# A nanobody against an Asp23/Gls24 family protein

The target is an Asp23/Gls24 family envelope stress response protein from Sulfobacillus harzensis, or possibly one domain of it.

Target sequence: MEKRTEWGQTIIHDEVLAALASRAALSVPGVVQMSQHGLADNLNSLVRHDILARGVRVDESGDGHYDVDLFLMVQYGVKIAQVGRQVADRVNQALKEAVGSYPDHIGIHVEGVRTIEN

Starting nanobody: QVQLVESGGGLVQAGGSLRLSCAASGSTFSSYNMGWYRQAPGKQRDFLAVIDTDGVRVYADSVKGRFTISRDNAKNTAYLQMNSLKVEDTAVYYCAASLEGTDDFDYWGQGTQVTVSS

Computed backbone of the complex, before any changes:
């Protein structure tokens, strides 16, 4: 992501955005881990800035506009729509703080469920 | 009380695309989270996707990146774009609505049949 100021350009790498989004998602109760499998299935639609190891896809459209998709696994028994909304809220806040704008669109893709292991 | 009517179902060849619409009436559409489900004969109803009142989208694992939910508040309509259809997508597709802040869908359409032929 490039951000223009009065005195020049600040570059915010998609890797940083993906890390912030991933950390925010993992802070939500019911999220177990980020998933890499859905990203592999979408290689034909892969954007230039995709970060497979973090389960986050960032698609920049220019002018500070971007879309974010997260691929994650949730705890067995959670309400998927509720957990997904909580993830979106935390990710939106984290990204707004980092780049000064919300994503235009955020999508949460639950790729599976897991039993909690102690 | 909102009333929901699905349309756009029908017969389509495998690999094809179909767009389902869900027209809402009788209440303020913009206050509802909108969801899509499907049910094949002899199977449980599967959650596919939800779009909340802020436009946040959450997709279940079974979607595999092939379906996209959207909404048009000016037309009181939610949509499900289905691409790369497979025979296993054959089911009755249901639109559902819930008020903001609820996890359970209170209102359901009658369903529209989607049949994918090989």
């Amino acid at each position: 992501m490039e951000k223009r100021t009065e005195w020049g350009q600040t570059i915010i790498h998609d890797e940083v955005l993906a890390a912030l989004a991933s950390r925010a998602a993992l802070s939500v109760p019911g999220v177990v881990q980020m998933s890499q499998h859905g990203l592999a299935d979408n290689l034909n639609s892969l954007v230039r800035h995709d970060i497979l190891a973090r389960g986050v896809r960032v698609d920049e459209s220019g002018d500070g506009h971007y879309d974010v998709d997260l691929f994650l696994m949730v705890q067995y028994g959670v309400k998927i729509a509720q957990v997904g909304r909580q993830v979106a809220d935390r990710v939106n806040q984290a990204l707004k703080e980092a780049v000064g704008s919300y994503p235009d669109h955020i999508g949460i893709h639950v790729e599976g469920v897991r039993t909690i292991e102690n | 009380q909102v009333q929901l009517v699905e349309s756009g179902g029908g017969l389509v060849q495998a690999g094809g695309s179909l767009r389902l619409s869900c027209a809402a009436s009788g209440s303020t559409f913009s206050s509802y989270n909108m969801g899509w489900y499907r049910q094949a004969p002899g199977k449980q109803r599967d959650f596919l996707a939800v779009i909340d009142t802020d436009g946040v989208r959450v997709y279940a694992d079974s979607v595999k990146g092939r379906f996209t939910i959207s909404r048009d508040n000016a037309k009181n309509t939610a949509y499900l774009q289905m691409n790369s259809l497979k025979v296993e997508d054959t089911a009755v597709y249901y639109c559902a609505a819930s008020l903001e802040g609820t996890d359970d869908f209170d209102y359901w359409g009658q369903g529209t049949q989607v049949t994918v032929s090989s």

Residues are numbered sequentially along each chain, without an antibody numbering scheme. The site on the target combines a helix, running through Ile80, Ala81, Arg85 and Ala88, with a strand that includes His105 to Val110. Binder residues 57, 59 and 61 form backbone hydrogen bonds along this strand, while binder Val56 and Val58 lie against both strand and helix. The binder's Asp52 and Asp54 make salt bridges with target Arg85, and its Asp103 makes one with target Lys79.

Every structure and effect on binding described here is a computed estimate, and none has been measured. Each variant is made from the running best, initially the starting nanobody, and compared with it.

## Tryptophan in place of Val50

Binder Val50, in CDR2, only grazes target Ala81. Putting tryptophan here is predicted to be very harmful, and no reliable complex emerges. The large indole ring probably needs more room than the approach to the helix allows.

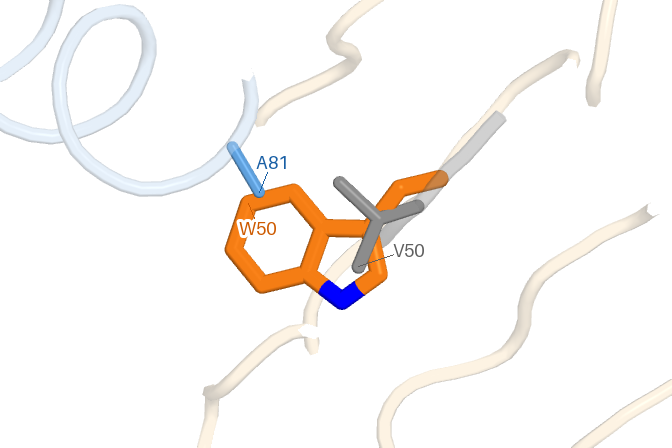
Tryptophan in place of Val50 near target Ala81, with the old side chain gray, the new one orange and target residues blue. Here and below, any dashes link polar atoms that lie close in one sampled model; some don't hold up in repeat predictions, and the text doesn't count them.

## Proline in place of Tyr59

Binder Tyr59 makes backbone hydrogen bonds with target Ile108 and Val110 and rests against His109. Proline is predicted to impair binding severely, leaving the docking uncertain. It has no backbone NH to donate, so it likely interrupts the pairing of the strands.

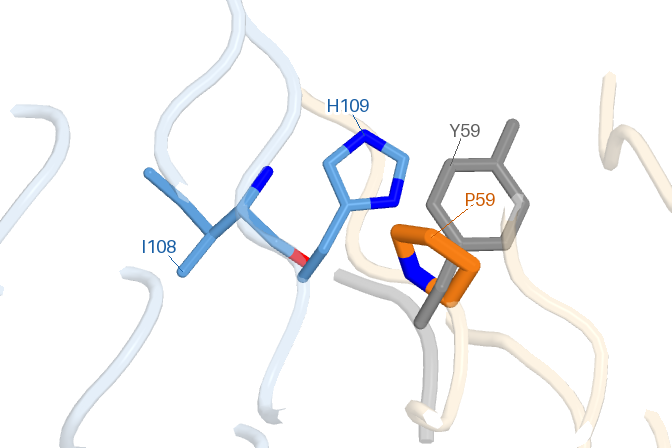
Proline in place of Tyr59, overlaid on the earlier pose, with target Ile108 and His109.

## Arginine in place of Tyr59

This swap exchanges the same ring, beside target His109, for a long, charged side chain. It is predicted to be strongly harmful, again without a dependable pose. Arginine can make the same backbone bonds, which suggests that the ring itself matters.

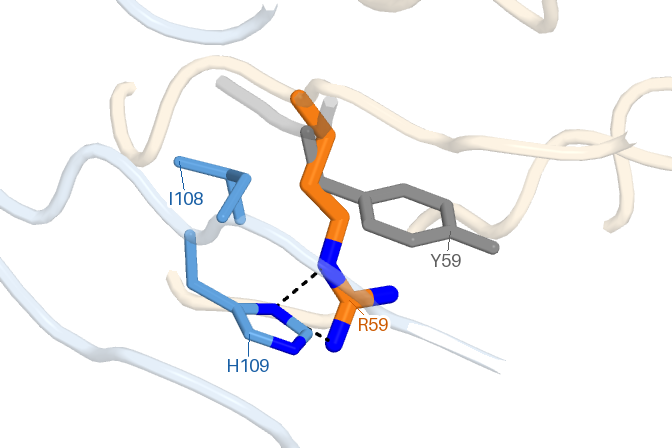
Arginine in place of Tyr59, with target Ile108 and His109.

## Lysine in place of Arg57

Binder Arg57 pairs through its backbone with target Ile106 and Ile108. Lysine, which keeps the positive charge, is predicted to impair binding greatly, and the nanobody finds no settled position. Backbone contacts do not explain such sensitivity to the side chain.

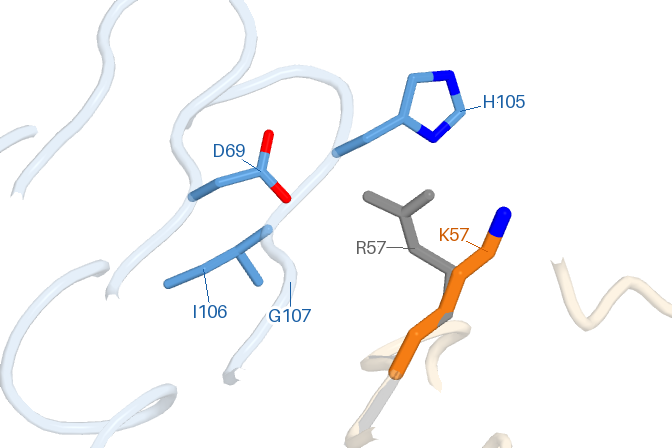
Lysine in place of Arg57, overlaid on the earlier pose, with target Asp69, His105, Ile106 and Gly107.

## Glycine in place of Val56

Binder Val56 sits against Ala88 of the target helix and Ile106 of the target strand. Removing its side chain is predicted to be very harmful, with no trustworthy pose remaining. Glycine presumably gives up nonpolar contact and loosens the backbone just ahead of the paired segment.

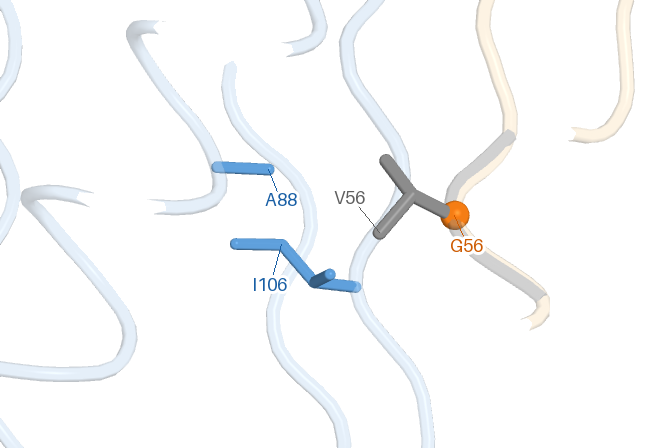
Glycine in place of Val56, overlaid on the earlier pose, with target Ala88 and Ile106.

## Leucine in place of Val58

Binder Val58 nestles among target Ile80, Ala81, Gly84 and Ile108. Leucine is predicted to impair binding sharply, and the complex becomes uncertain. Although also hydrophobic, leucine is longer and branches farther from the backbone, which may not suit a snug recess.

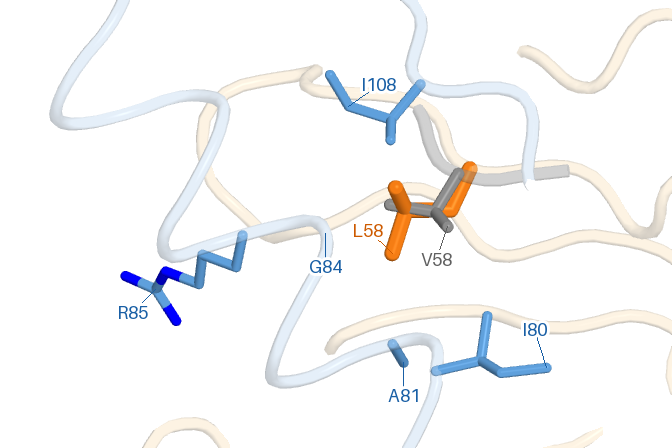
Leucine in place of Val58, overlaid on the earlier pose, with target Ile80, Ala81, Gly84 and Ile108.

## Aspartate in place of Thr102

Binder Thr102, in CDR3, has no consistent contact with the target. Aspartate here is predicted to improve binding, and this variant becomes the running best.

The new side chain brushes target Gln82 and Arg85, while binder Phe47 gains contact with target Ile80. A negative charge may suit the neighborhood of Arg85, though such light contacts explain the gain only in part.

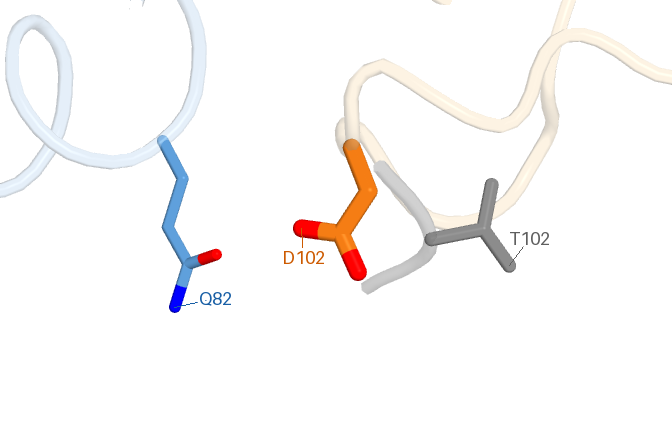
Aspartate in place of Thr102, with target Gln82.

## Isoleucine in place of Val56

Isoleucine adds one carbon to the binder valine that touches target Ala88 and Ile106. The swap is predicted to be highly harmful and yields no convincing pose. Together with the glycine result, this points to a space closely matched to valine.

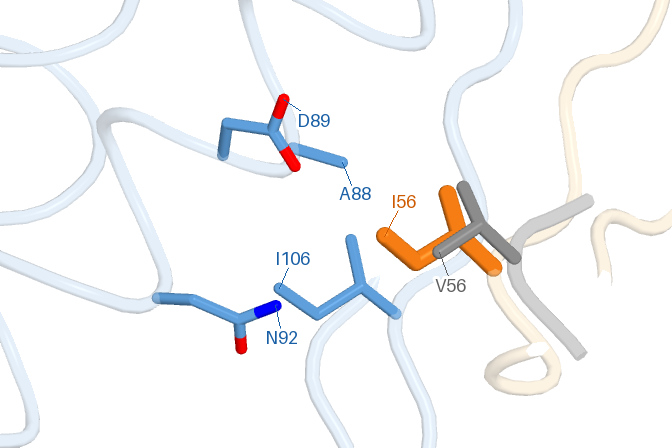
Isoleucine in place of Val56, with target Ala88, Asp89, Asn92 and Ile106.

## Threonine in place of Val58

In the running best, binder Val58 contacts target Ile80, Gly84 and Ile108. Threonine, similar in shape but bearing a hydroxyl, is predicted to impair binding greatly.

It touches the same three residues, so the likely cost is burying a polar group among nonpolar ones. With leucine also disfavored, the recess appears to select for both shape and hydrophobicity.

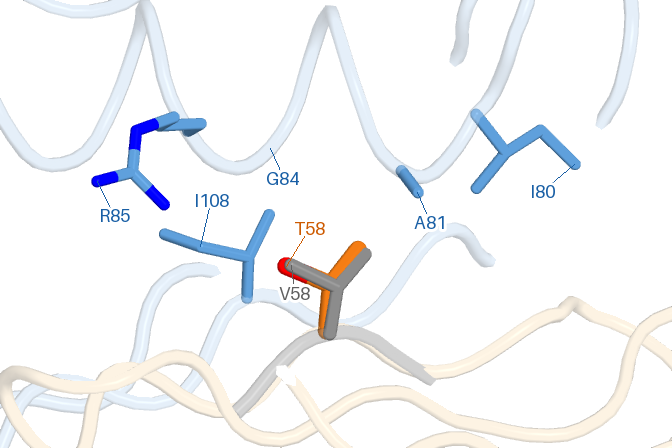
Threonine in place of Val58, with target Ile80, Gly84 and Ile108.

## Arginine in place of Gly55

Binder Gly55, in CDR2, makes only glancing contact with target Ile106. Arginine is predicted to be helpful and joins Asp102 in the running best.

Arg55 lies against target Asp104, hydrogen bonds to that residue's backbone, and forms a backbone-to-backbone bond with target Ile106. The gain plausibly comes from extending the bonded edge of the interface.

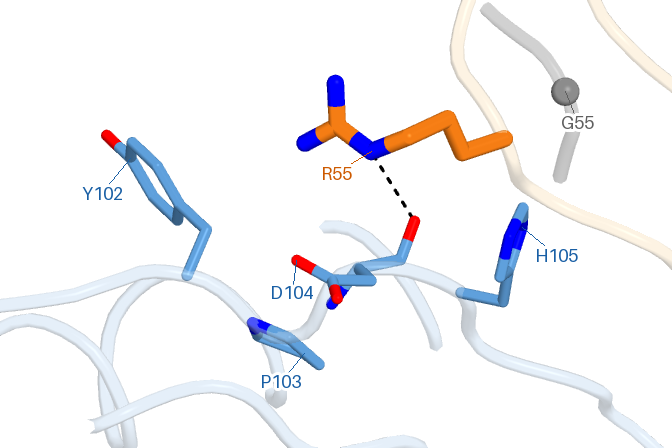
Arginine in place of Gly55, with target Tyr102, Pro103, Asp104 and His105.

## Tyrosine in place of Asp52

Binder Asp52 began in a salt bridge with target Arg85, but has no stable target contact in the running best. Tyrosine is predicted to improve binding and is carried forward with Arg55 and Asp102.

Tyr52 hydrogen bonds to the backbone of target Ala81 and leans on Arg85. Its neighbors adjust: binder Asp54 regains a salt bridge with Arg85 as binder Asp103 loses one, binder Val56 trades target Ile106 for Arg85, and binder Val50 leaves Ala81. Tyrosine probably suits this spot because it offers both a flat face for the arginine and a hydroxyl that can reach the helix backbone.

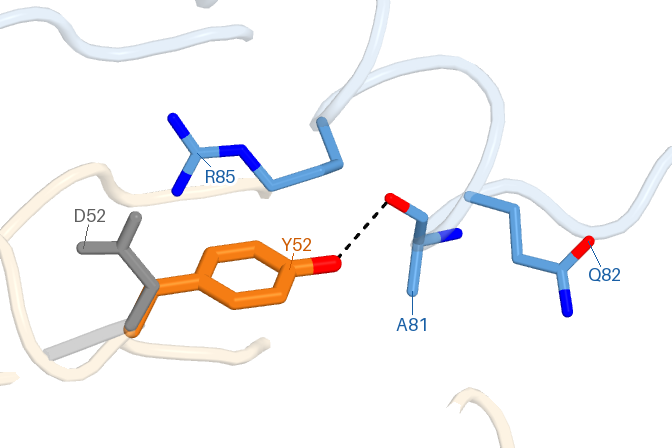
Tyrosine in place of Asp52, with target Ala81, Gln82 and Arg85.

## Arginine in place of Tyr59, with Tyr52 present

Binder Tyr59 still pairs with target Ile108 and Val110 and covers His109. In this newer setting, arginine is predicted to be very harmful once more.

This time a pose survives. Arg59 keeps the backbone bonds, touches His109 and adds a hydrogen bond to it. Binder Val56 recovers target Ile106, while binder Asp61 loses its packing against target Val110. The extra bond evidently does not compensate, perhaps because a flexible, charged chain is a poorer partner for this histidine than a ring.

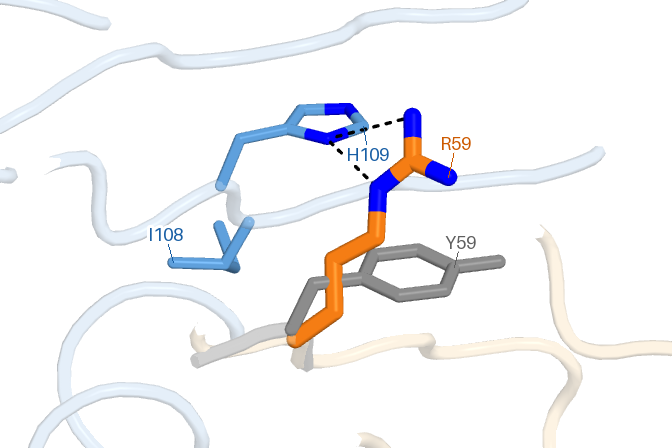
Arginine in place of Tyr59, with target Ile108 and His109.

## Asparagine in place of Asp103

Binder Asp103 now rests against target Gln82. Replacing it with neutral asparagine is predicted to be harmless, with no real gain, so the running best stands. Asn103 keeps the contact, suggesting that the charge matters little where there is no salt bridge to lose.

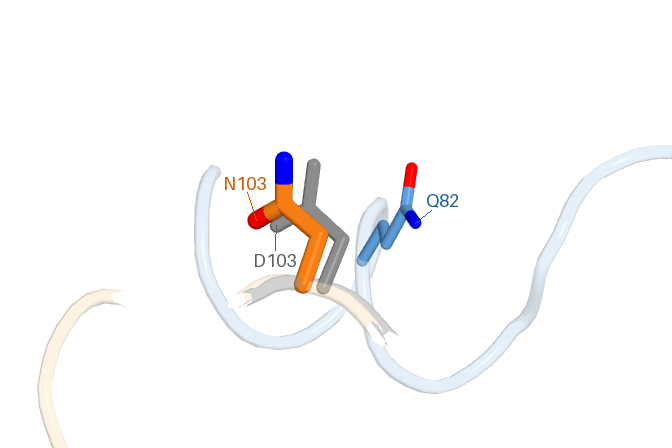
Asparagine in place of Asp103, with target Gln82.

## Arginine in place of Val56

Binder Val56 now lies against target Arg85 and Ala88. Arginine is predicted to impair binding severely, and no credible docking remains. It probably overfills the space, as isoleucine seems to, and it also brings a positive charge close to Arg85.

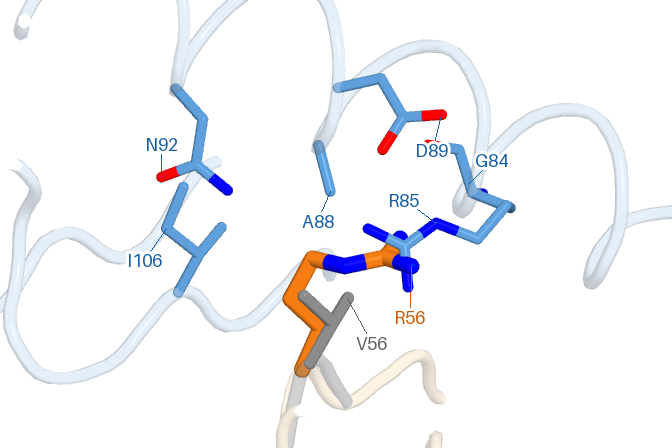
Arginine in place of Val56, overlaid on the earlier pose, with target Arg85, Ala88, Asp89 and Ile106.

## Isoleucine in place of Arg57

Binder Arg57 retains its backbone bonds to target Ile106 and Ile108. Isoleucine is predicted to be harmless but no better, and is not adopted.

Both bonds persist, and binder Ala60 gains contact with target Ile80. A positive charge thus seems unnecessary here. Isoleucine's liking for strands may help it succeed where lysine did not, but the two were tried in different designs, so the comparison is uncertain.

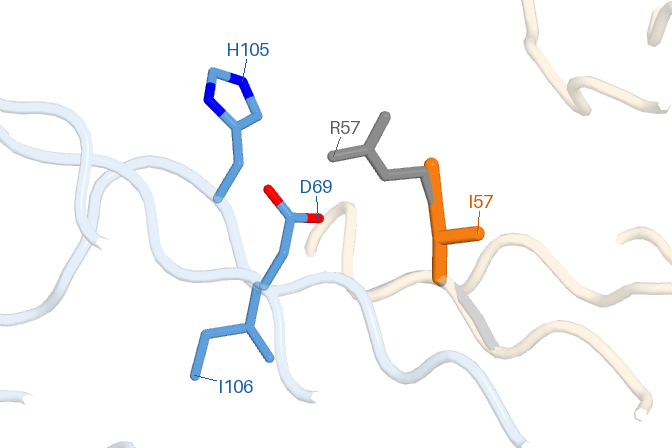
Isoleucine in place of Arg57, with target Asp69, His105 and Ile106.

## Phenylalanine in place of Tyr59

This swap removes the hydroxyl from the binder ring that rests on target His109. It is predicted to be neutral, and the running best keeps tyrosine.

Phe59 preserves the His109 contact and the backbone bonds to target Ile108 and Val110, while binder Asp61 picks up target Gly112. The aromatic ring appears to be the useful part of the side chain.

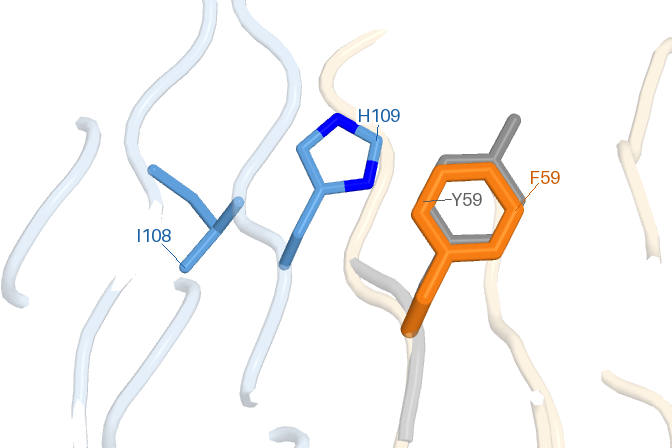
Phenylalanine in place of Tyr59, with target Ile108 and His109.

## Lysine in place of Tyr52

Binder Tyr52 bonds to the backbone of target Ala81 and lies along Arg85. Lysine is predicted to be strongly harmful, leaving no well-defined complex. It removes the ring and, unlike either tyrosine or the original aspartate, sets a positive charge beside Arg85, which probably repels it.

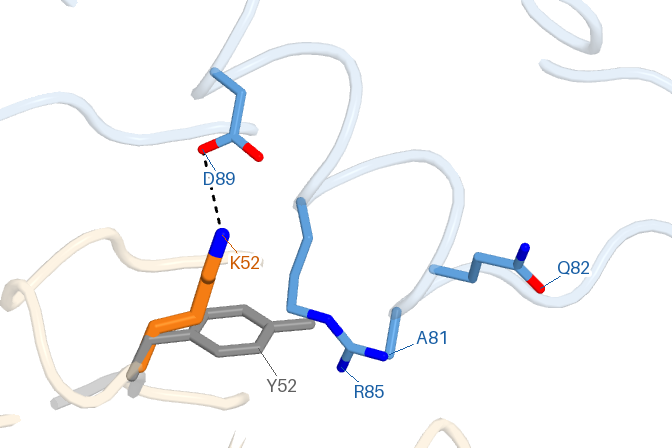
Lysine in place of Tyr52, with target Ala81, Gln82, Arg85 and Asp89.

## Proline in place of Tyr59, with Tyr52 present

Proline again replaces the binder residue that pairs with target Ile108 and Val110 and touches His109. It is predicted to impair binding greatly, and the pose is again unresolved. Gains elsewhere apparently cannot offset the loss of both a backbone donor and the aromatic ring.

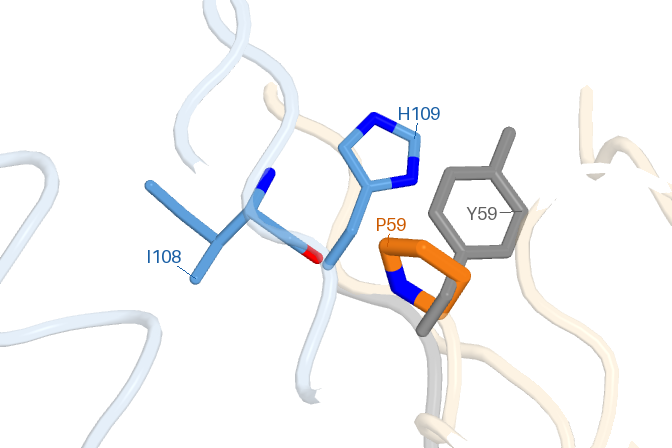
Proline in place of Tyr59, overlaid on the earlier pose, with target Ile108 and His109.

## The resulting design and what the target asks of a binder

The best design overall has tyrosine in place of Asp52, arginine in place of Gly55 and aspartate in place of Thr102. It is predicted to bind far better than the starting nanobody, with a confidently modelled interface.

Final sequence: QVQLVESGGGLVQAGGSLRLSCAASGSTFSSYNMGWYRQAPGKQRDFLAVIYTDRVRVYADSVKGRFTISRDNAKNTAYLQMNSLKVEDTAVYYCAASLEGDDDFDYWGQGTQVTVSS

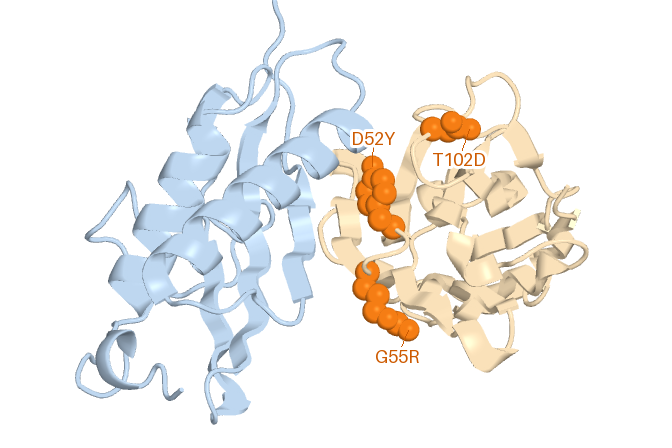
The whole final complex, with the target pale blue, the binder pale orange and side chains that differ from the start as orange spheres.

The predictions favor a binder whose residues 57, 59 and 61 pair through their backbones with the target strand from Ile106 to Val110. Position 59 needs an aromatic ring against target His109, either tyrosine or phenylalanine, while position 57 accepts arginine or isoleucine. Valine is preferred over every alternative tried at 56 and 58, where the binder fits closely against the target's Ala88 and its Ile80, Gly84 and Ile108, respectively.

On the helix side, the predictions favor binder Tyr52 and Asp54 around target Arg85, with binder Phe47 against target Ile80 and Ala81. Binder Arg55 and Asp102 are each predicted to help when introduced, although neither is among the main contacts of the final model, and position 103 takes aspartate or asparagine.

The changes to avoid, on these predictions, are proline or arginine at 59, lysine at 57, tryptophan at 50, a positive charge at 52 or 56 beside target Arg85, and departures from valine's size at 56 or from its size and nonpolar character at 58.